The target is a lactococcin 972 family bacteriocin from Mycetocola.

Target sequence: MQYPAEGGFWQYGFKNAAIRSYYTVNRVHGSTVVLNGSETVRSVDTAPQKKSVAEKPALNYWGNDDAYYYRVL

Starting antibody Fv, numbered sequentially along each chain: VH: EVKLEESGAELVRPGASVTLSCAASGYFLFYGSIHWVKQPPVGGLEWIGTLDASSGKTAYNQNFKGRATLTADKSSSTAYMELRSLTSEDSAVYYCTRGVVLYFPHSSTITLDYWGQGTSVTVSS VL: DIQMTQSPSSLSASLGGKVTITCQSSQDISNNLGWYQHKPGKGPRLLIHYASLREPDIPSRFSGSGSGRDYSFSISNLEPEDTATYYCLQLRKLPLTFGAGTKLELK

Backbone model:
């Protein structure tokens, strides 16, 4: 979990057979995961104080070249 | 869905000014930045400038500094570009586009993710 | 200003084939690079950002790679709708600068 300078808190990584990016902040925001540089799941723009959710099932955690990021609007 | 709807085609005389509009829907314009890009009839794309609508900060390509002014209206969620002292070299299609900062664990980047359909400006004597 | 050298300026290719377009920046841009598809009468479409990360709903046959000053963009399994002009854009420093573009035509 990180506490971004933009505010709120951000959780990201591989857990329970999925890559995940969850962000909560008091601004309109979103979060995204990319599996192996190619398969992107981007959350909808999410209202302040609600958790944005991006998840992608991942079958092989130890070989993945994954990316995680968030946006604040 | 995020949309940027640009104003209609303009036919103007040399030396005049034009103001182009870019109406944002599906998000509030003051969340992020607006960039403007020129596409002349021949040649590639040229960045004009940016407005961070929340702070009011602007930056301009030196080729347009002094002739271009970027503004926004919060209540209508609309960005504007005024281009002054027009010449035939300003005949082009002008795009607005949304800038968003993406934050990674140890870095950040800017993207221009949604674009308007473009506004054609023709400057003729 | 960062100069972007995009090549080739035009390509003609067969359906089902593969093409590769390159952009070289005059200084390190640290993956701050987007690839755009542009068709007449429409705004540019973002395909790939941060050099290699595909936008949602962009087919996997579009790919990007590179680092530092040297970047590549490829389209495999070419389809008729891939006829367009493609641009790279560096977003490392202002002014933002585009490559000169690559016009792709399918035979």
């Amino acid at each position: 979990m990180q506490y971004p300078a933009e505010g709120g808190f951000w959780q990201y990584g591989f857990k329970n057979a999925a890559i995940r990016s969850y962000y909560t902040v008091n601004r309109v925001h979103g979060s995204t995961v990319v599996l192996n540089g190619s398969e992107t799941v981007r959350s909808v723009d999410t209202a302040p104080q609600k958790k944005s959710v991006a998840e992608k099932p991942a079958l092989n955690y130890w070989g993945n070249d994954d990316a995680y990021y968030y946006r604040v609007l | 869905e995020v949309k940027l709807e640009e104003s209609g085609a303009e036919l103007v005389r040399p030396g005049a000014s034009v103001t182009l509009s870019c109406a944002a829907s599906g998000y509030f314009l003051f969340y992020g930045s607006i960039h403007w890009v020129k596409q002349p009839p021949v040649g590639g794309l040229e960045w004009i400038g940016t407005l961070d609508a929340s702070s009011g900060k602007t930056a301009y390509n030196q080729n347009f500094k002094g002739r271009a002014t970027l503004t926004a209206d919060k209540s209508s969620s609309t960005a504007y570009m005024e281009l002054r002292s027009l010449t035939s070299e300003d005949s082009a299609v002008y795009y607005c586009t949304r800038g968003v900062v993406l934050y990674f664990p140890h870095s950040s980047t800017i993207t221009l993710d949604y674009w308007g359909q473009g506004t054609s400006v023709t400057v003729s004597s | 200003d960062i100069q972007m050298t995009q090549s080739p300026s035009s390509l003609s290719a067969s359906l089902g084939g593969k093409v590769t377009i390159t952009c070289q920046s005059s200084q390190d841009i640290s993956n701050n690079l987007g690839w755009y598809q542009h068709k007449p009468g429409k705004g540019p479409r973002l395909l790939i950002h941060y050099a290699s990360l595909r936008e949602p709903d962009i087919p996997s046959r579009f790919s990007g790679s590179g680092s530092g000053r040297d970047y590549s963009f490829s389209i495999s399994n070419l389809e008729p709708e891939d006829t367009a002009t493609y641009y790279c854009l560096q977003l490392r420093k202002l002014p933002l600068t585009f490559g000169a573009g690559t016009k792709l035509e399918l035979k």

However plausible they seem, all the structures and binding effects here are computed, not measured.

Would heavy-chain Tyr103 to Pro with light-chain Arg54 to Leu be considered affinity-maturing? No, predicted affinity erodes sharply, and no reliable pose emerges. In CDR-H3, Tyr103 packs against target Glu6 and Tyr70 and pairs its backbone with Tyr70. In CDR-L2, Arg54 hydrogen-bonds to target Ser38 and Thr40. Proline lacks both an aromatic ring and a backbone NH, making it a likely culprit, though the swaps are not separated.

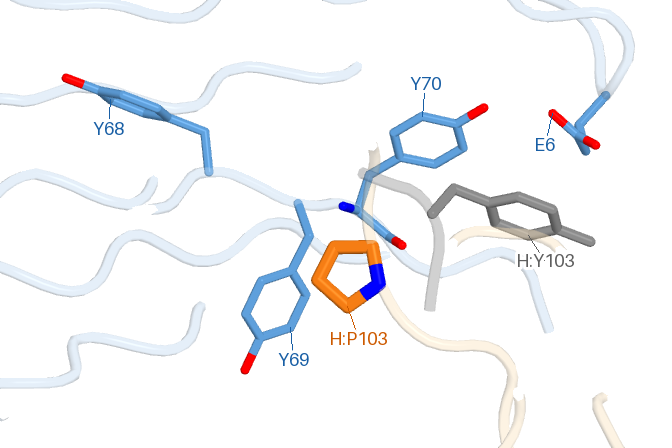
Heavy-chain Tyr103 to Pro, overlaid on the parent pose near target Glu6 and Tyr70, with the old side chain gray, the new orange and the target blue. In every panel, a dashed line is a polar contact in that particular model; the text goes by what most predictions agree on, which may be fewer bonds.

Is heavy-chain Tyr114 to Glu with light-chain Glu55 to Tyr an improvement over the parent sequence? No, it is a predicted step backward, with an uncertain pose. Tyr114 has no stable target contact, but Glu55 in CDR-L2 forms a salt bridge with target Arg42, which neutral tyrosine cannot reproduce.

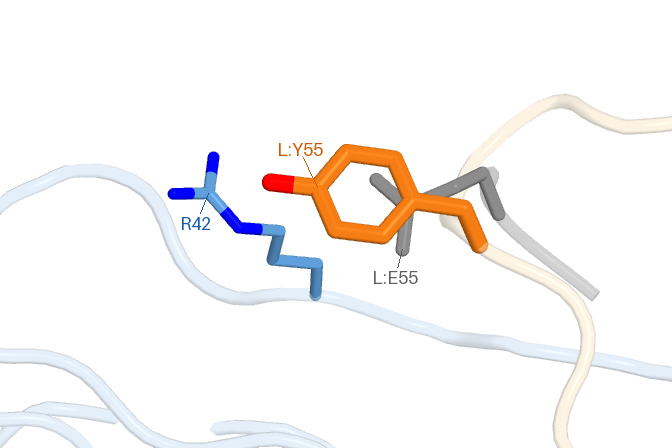
Light-chain Glu55 to Tyr beside target Arg42.

What is the binding outcome of light-chain Glu55 to Leu? A predicted reduction, again without a dependable pose. This lone swap puts hydrocarbon where a carboxylate meets target Arg42, suggesting that the charge pairing matters.

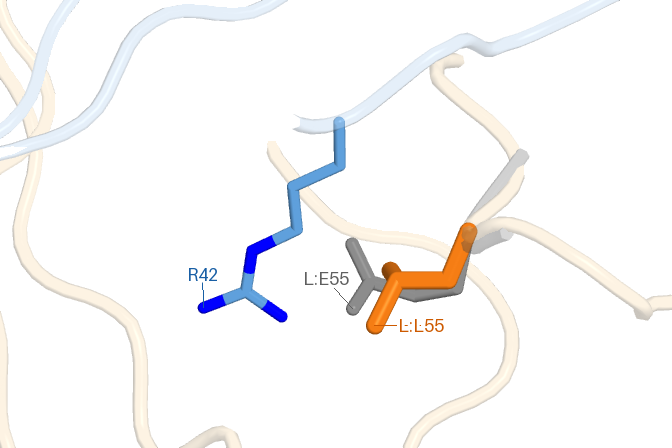
Light-chain Glu55 to Leu beside target Arg42.

What is the effect of heavy-chain Val100 to Gln and Tyr114 to Asp with light-chain Arg54 to Asn and Glu55 to Tyr? Negative, as modelled, and the candidate cannot be placed with confidence. Val100 in CDR-H3 rests against target Arg71 and Leu73, where polar glutamine may fit less well. The salt-bridging Glu55 goes too, so blame cannot be assigned to one swap.

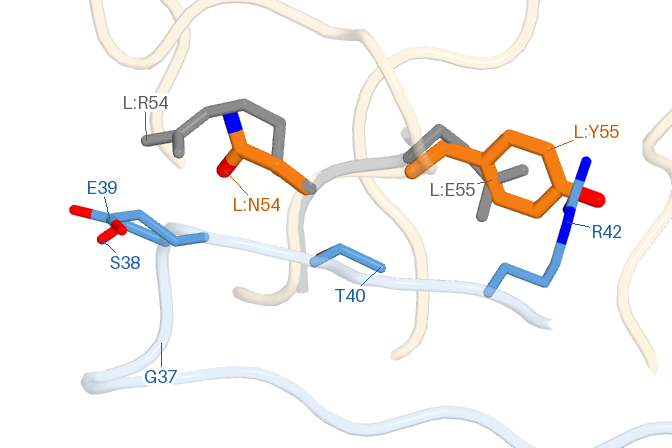
Light-chain Arg54 to Asn and Glu55 to Tyr, overlaid on the parent pose near target Ser38, Thr40 and Arg42.

How does heavy-chain Tyr31 to Asn affect complex formation? It is predicted to be disfavoured, with the pose left in doubt. This CDR-H1 ring lies against target Val28 and Leu73, and asparagine is probably too small and polar to cover them.

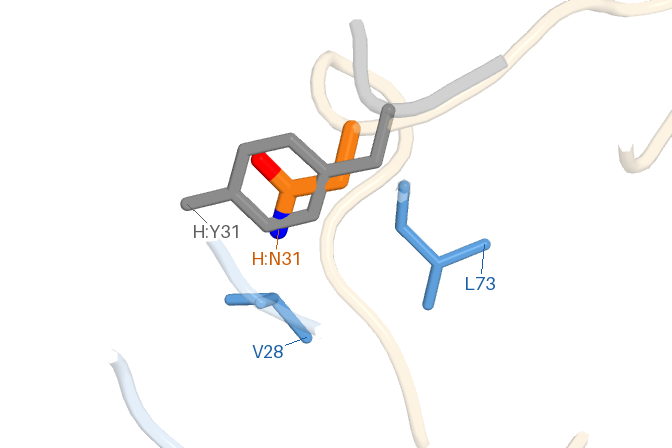
Heavy-chain Tyr31 to Asn near target Val28 and Leu73.

Would heavy-chain Ser54 to Arg with light-chain Arg54 to Phe mature affinity? Yes, predicted affinity rises greatly. Light-chain Phe54 keeps the packing on target Ser38 and the backbone bond to Thr40. It gives up arginine's hydrogen bond to Ser38 but gains a backbone pairing with Gly37, perhaps seating CDR-L2 better along the target strand.

In CDR-H2, the serine has no steady contact, while the new arginine sits near target Arg27, a like charge that offers no obvious benefit. Neither swap is tested alone, and both enter the parent sequence.

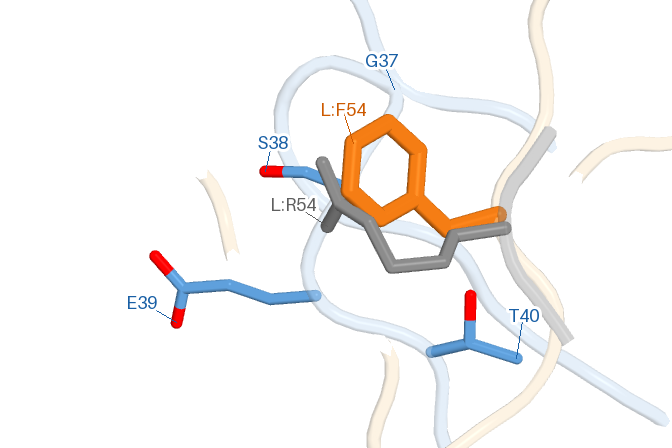
Light-chain Arg54 to Phe along target Gly37 to Thr40.

Does heavy-chain His106 to Asp improve on the parent sequence? No, it is predicted to be on par. Neither side chain at this CDR-H3 position steadily touches the target, so the new charge has no evident partner. The parent sequence stays.

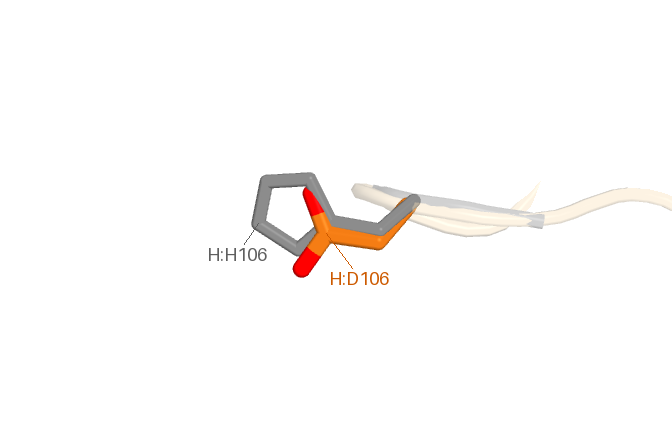
Heavy-chain His106 to Asp, with no target residue close enough to draw.

What is the binding outcome of heavy-chain Val101 to Gly and Tyr103 to Val with light-chain Ser52 to Thr and Glu55 to Asp? A large predicted reduction, leaving no trustworthy pose. Val101 only grazes target Tyr70 and Arg71, as Ser52 does Gly37. Likelier causes are the loss of the Tyr103 ring from target Glu6 and Tyr70, and an aspartate that keeps the charge but may fall short of Arg42. Glycine could also loosen CDR-H3.

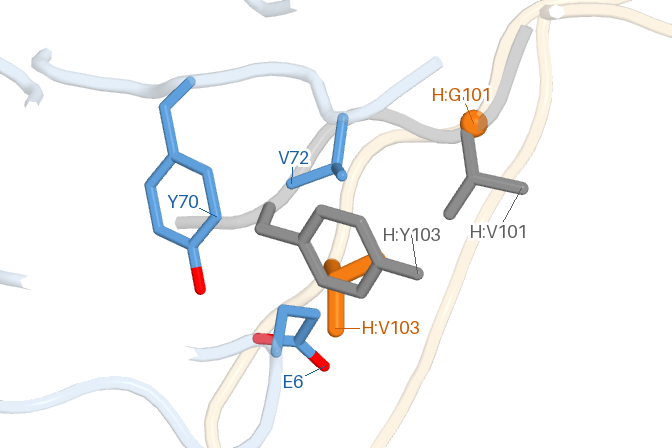
Heavy-chain Tyr103 to Val and Val101 to Gly, overlaid on the parent pose near target Glu6, Tyr70 and Val72.

What effect do light-chain Leu53 to Tyr and Phe54 to Lys have on binding? Neutral, by prediction. Where Leu53 packs on target Ala67, tyrosine also reaches Val34, Gly37 and Tyr69, and light-chain Ser52 gains a hydrogen bond to Gly37. Lys54 loses the packing on Ser38 and moves its backbone pairing from Gly37 to Ser38, keeping the Thr40 bond. Gains and losses may cancel, and neither swap is kept.

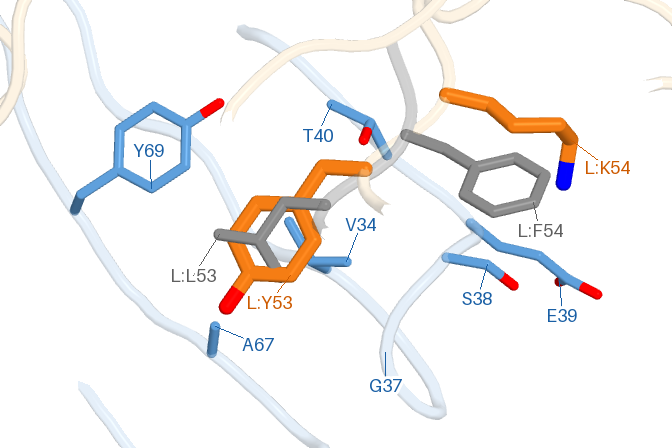
Light-chain Leu53 to Tyr and Phe54 to Lys near target Val34, Gly37 to Thr40, Ala67 and Tyr69.

What happens to complex formation with heavy-chain Phe104 to Ile and light-chain Glu55 to His? It is predicted to be strongly disfavoured, with no settled pose. Phe104 in CDR-H3 packs against target Tyr69, and branched isoleucine lacks its flat face. Histidine also removes the negative charge facing Arg42, so both swaps may contribute.

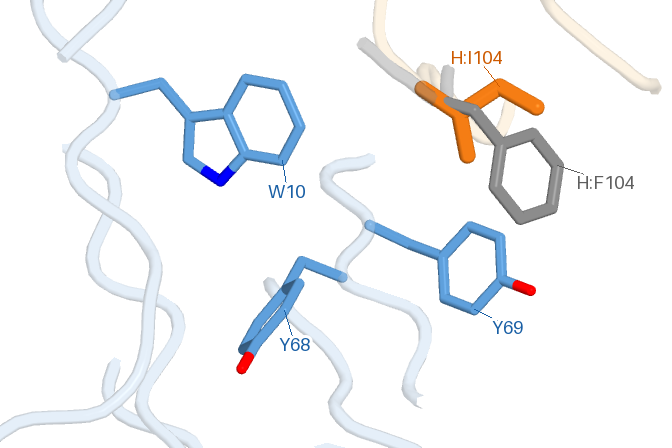
Heavy-chain Phe104 to Ile near target Trp10, Tyr68 and Tyr69.

Would heavy-chain Pro105 to Ile with light-chain Phe54 to Tyr count as affinity-maturing? No, predicted affinity erodes. Isoleucine packs on target Trp10 and Tyr12 just as proline does, while tyrosine keeps phenylalanine's contacts and adds packing on Gly37. The contacts do not explain the decline, though proline may help hold CDR-H3 in shape.

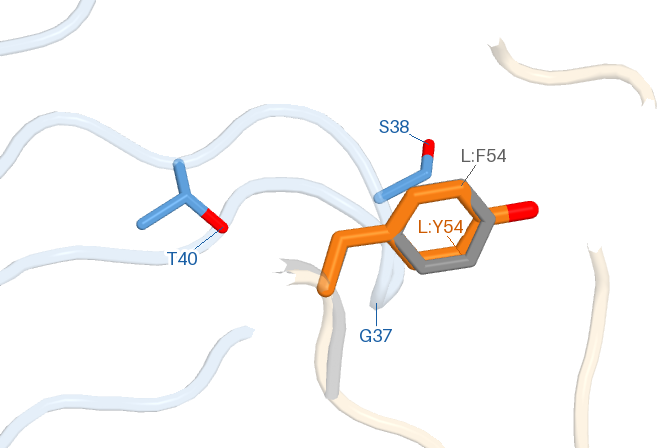
Light-chain Phe54 to Tyr near target Gly37, Ser38 and Thr40.

Is heavy-chain Phe104 to Met with light-chain Pro56 to Gln an improvement over the parent sequence? No, it is a long step backward in predicted binding, and the pose is unreliable. Phe104 rests on target Tyr69, and Pro56 in CDR-L2 on Thr40 and Arg42. Both rings give way to flexible side chains, which may pack less snugly.

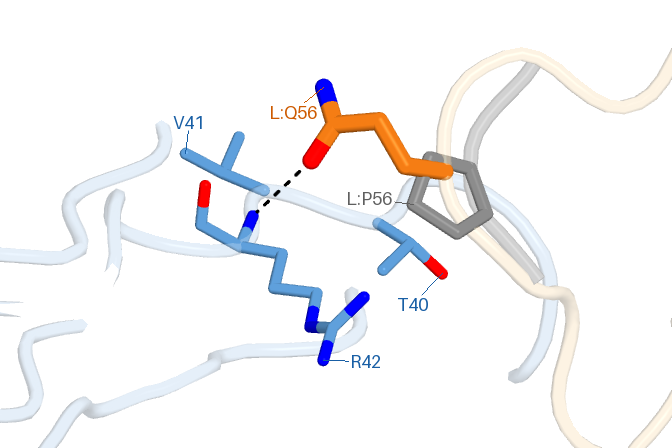
Light-chain Pro56 to Gln near target Thr40, Val41 and Arg42.

What is the binding outcome of heavy-chain Arg54 to Glu with light-chain Phe54 to Arg? A steep predicted reduction, with no convincing pose. Glutamate might be expected to suit target Arg27, but any such benefit fails to carry this candidate. Restoring the light-chain arginine may undo the backbone pairing with target Gly37, although the heavy-chain swap could also be costly.

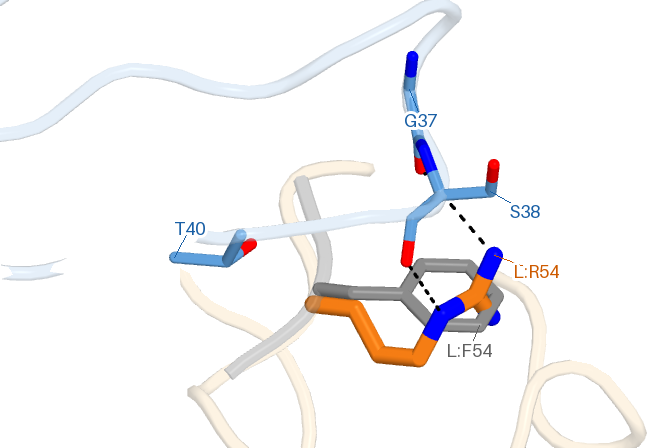
Light-chain Phe54 to Arg near target Gly37, Ser38 and Thr40.

What is the effect on binding of heavy-chain Tyr31 to Gly, Arg54 to Gly and Ser108 to Thr with light-chain Phe54 to Arg? Strongly negative, as computed, with the placement uncertain. Ser108 has no steady contact, but glycine at 31 strips away the ring covering target Val28 and Leu73. Both earlier gains of new side chains at position 54 are also given up, so several losses may combine.

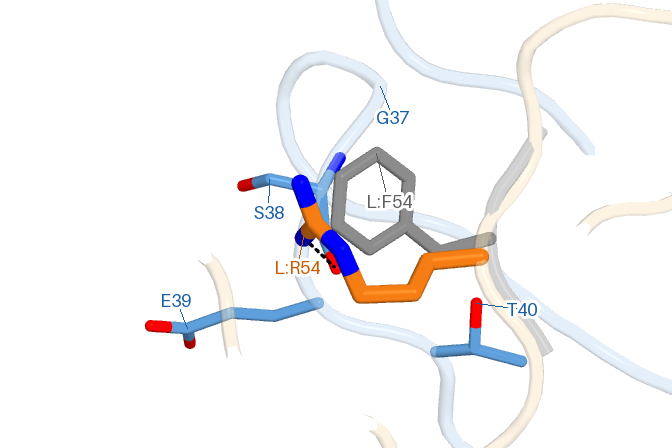
Light-chain Phe54 to Arg along target Gly37 to Thr40.

How do heavy-chain His106 to Asp and Thr111 to Val with light-chain Asn32 to Lys and Leu96 to Phe affect complex formation? It is predicted to be favoured. None of these CDR-H3, CDR-L1 and CDR-L3 positions holds a steady target contact before or after, so contacts offer no explanation. Asp106 alone makes little difference, which points to the other swaps or the combination, perhaps acting through loop shape. All four join the parent sequence.

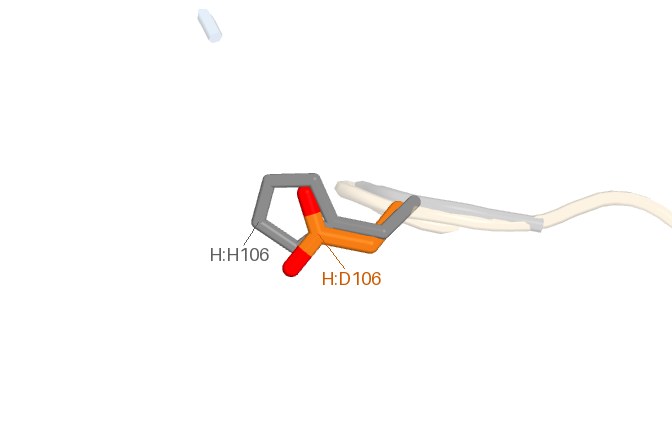
Heavy-chain His106 to Asp, with no target residue in drawing range.

Would heavy-chain Leu29 to Ala be considered affinity-maturing? Yes, it matures predicted affinity. Neither residue steadily contacts the target, but neighbouring heavy-chain Phe28 now packs on target Val28, Asp45 and Ala47. The smaller side chain plausibly lets CDR-H1 shift and bring that ring to the surface. This swap is carried forward.

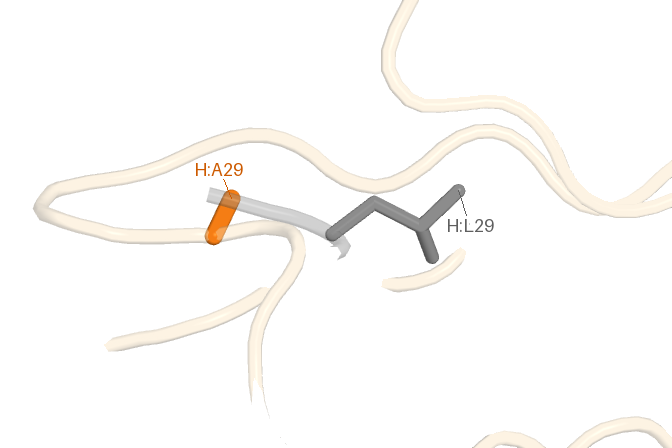
Heavy-chain Leu29 to Ala, with the old binder overlaid on the new pose and no target residue close enough to draw.

Do heavy-chain Phe104 to Ile, Pro105 to Ile and Tyr114 to Phe with light-chain Phe54 to Tyr improve on the parent sequence? No, they are a large predicted step backward, without a credible pose. Tyr114 only brushes target Arg42. The Pro105 and Phe54 swaps have already fared poorly as a pair, and taking the Phe104 ring off target Tyr69 probably adds to the cost.

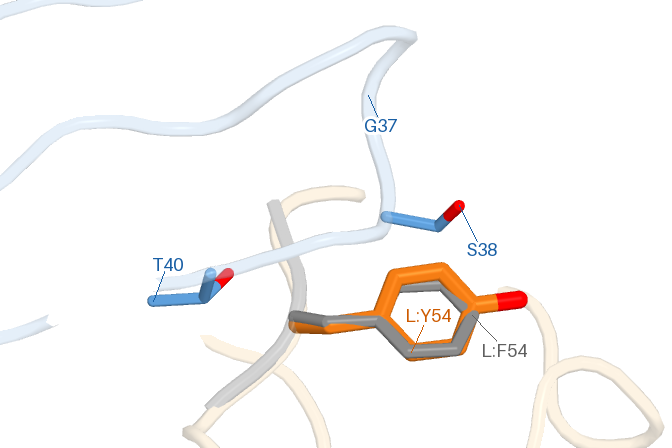
Light-chain Phe54 to Tyr beside target Gly37, Ser38 and Thr40.

The best candidate overall carries heavy-chain Ala29, Arg54, Asp106 and Val111 with light-chain Lys32, Phe54 and Phe96. It is predicted to bind far better than the start, through a confidently modelled interface.

Final sequence: VH: EVKLEESGAELVRPGASVTLSCAASGYFAFYGSIHWVKQPPVGGLEWIGTLDARSGKTAYNQNFKGRATLTADKSSSTAYMELRSLTSEDSAVYYCTRGVVLYFPDSSTIVLDYWGQGTSVTVSS VL: DIQMTQSPSSLSASLGGKVTITCQSSQDISNKLGWYQHKPGKGPRLLIHYASLFEPDIPSRFSGSGSGRDYSFSISNLEPEDTATYYCLQLRKLPFTFGAGTKLELK

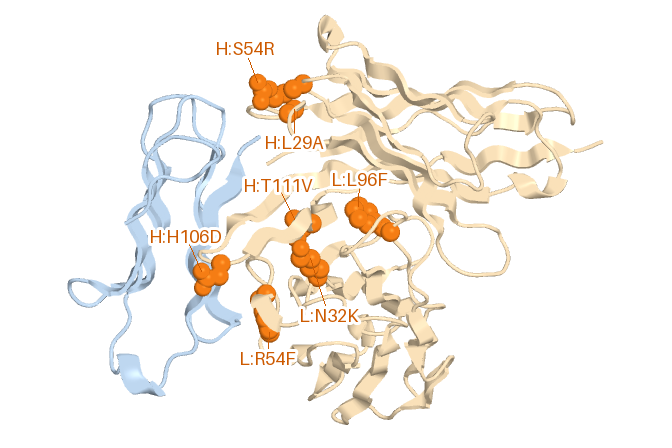
The final complex, with the target pale blue, the binder pale orange and side chains that differ from the start as orange spheres.

Against this target, the predictions favour a hydrophobic, ring-rich CDR-H3. On the heavy chain, that means Val100 against target Arg71 and Leu73, Leu102 and Phe104 on Tyr69, Tyr103 packed and backbone-paired with Tyr70, and Pro105 on Trp10 and Tyr12. Nearby, aromatic heavy-chain Phe28 and Tyr31 cover target Val28, the Asp45 to Ala47 loop and Leu73, apparently helped by a small residue at 29. Heavy-chain Arg98 pairs with target Asp45.

On the light chain, they favour Leu53 against target Val34 and Ala67, Phe54 with its backbone bonded to Gly37 and Thr40, acidic Glu55 facing Arg42, and compact Pro56 beside it. Framework His49 hydrogen-bonds to target Tyr69.

They disfavour removing the light-chain Glu55 charge or trading heavy-chain Tyr31 for a small polar residue, both shown by single swaps. Candidates that replace heavy-chain Tyr103, Phe104 or Pro105, or light-chain Pro56, or that restore light-chain Arg54, also fare poorly, though always alongside other swaps. Extra contacts alone do not ensure better predicted binding, and positions that never touch the target can still improve it.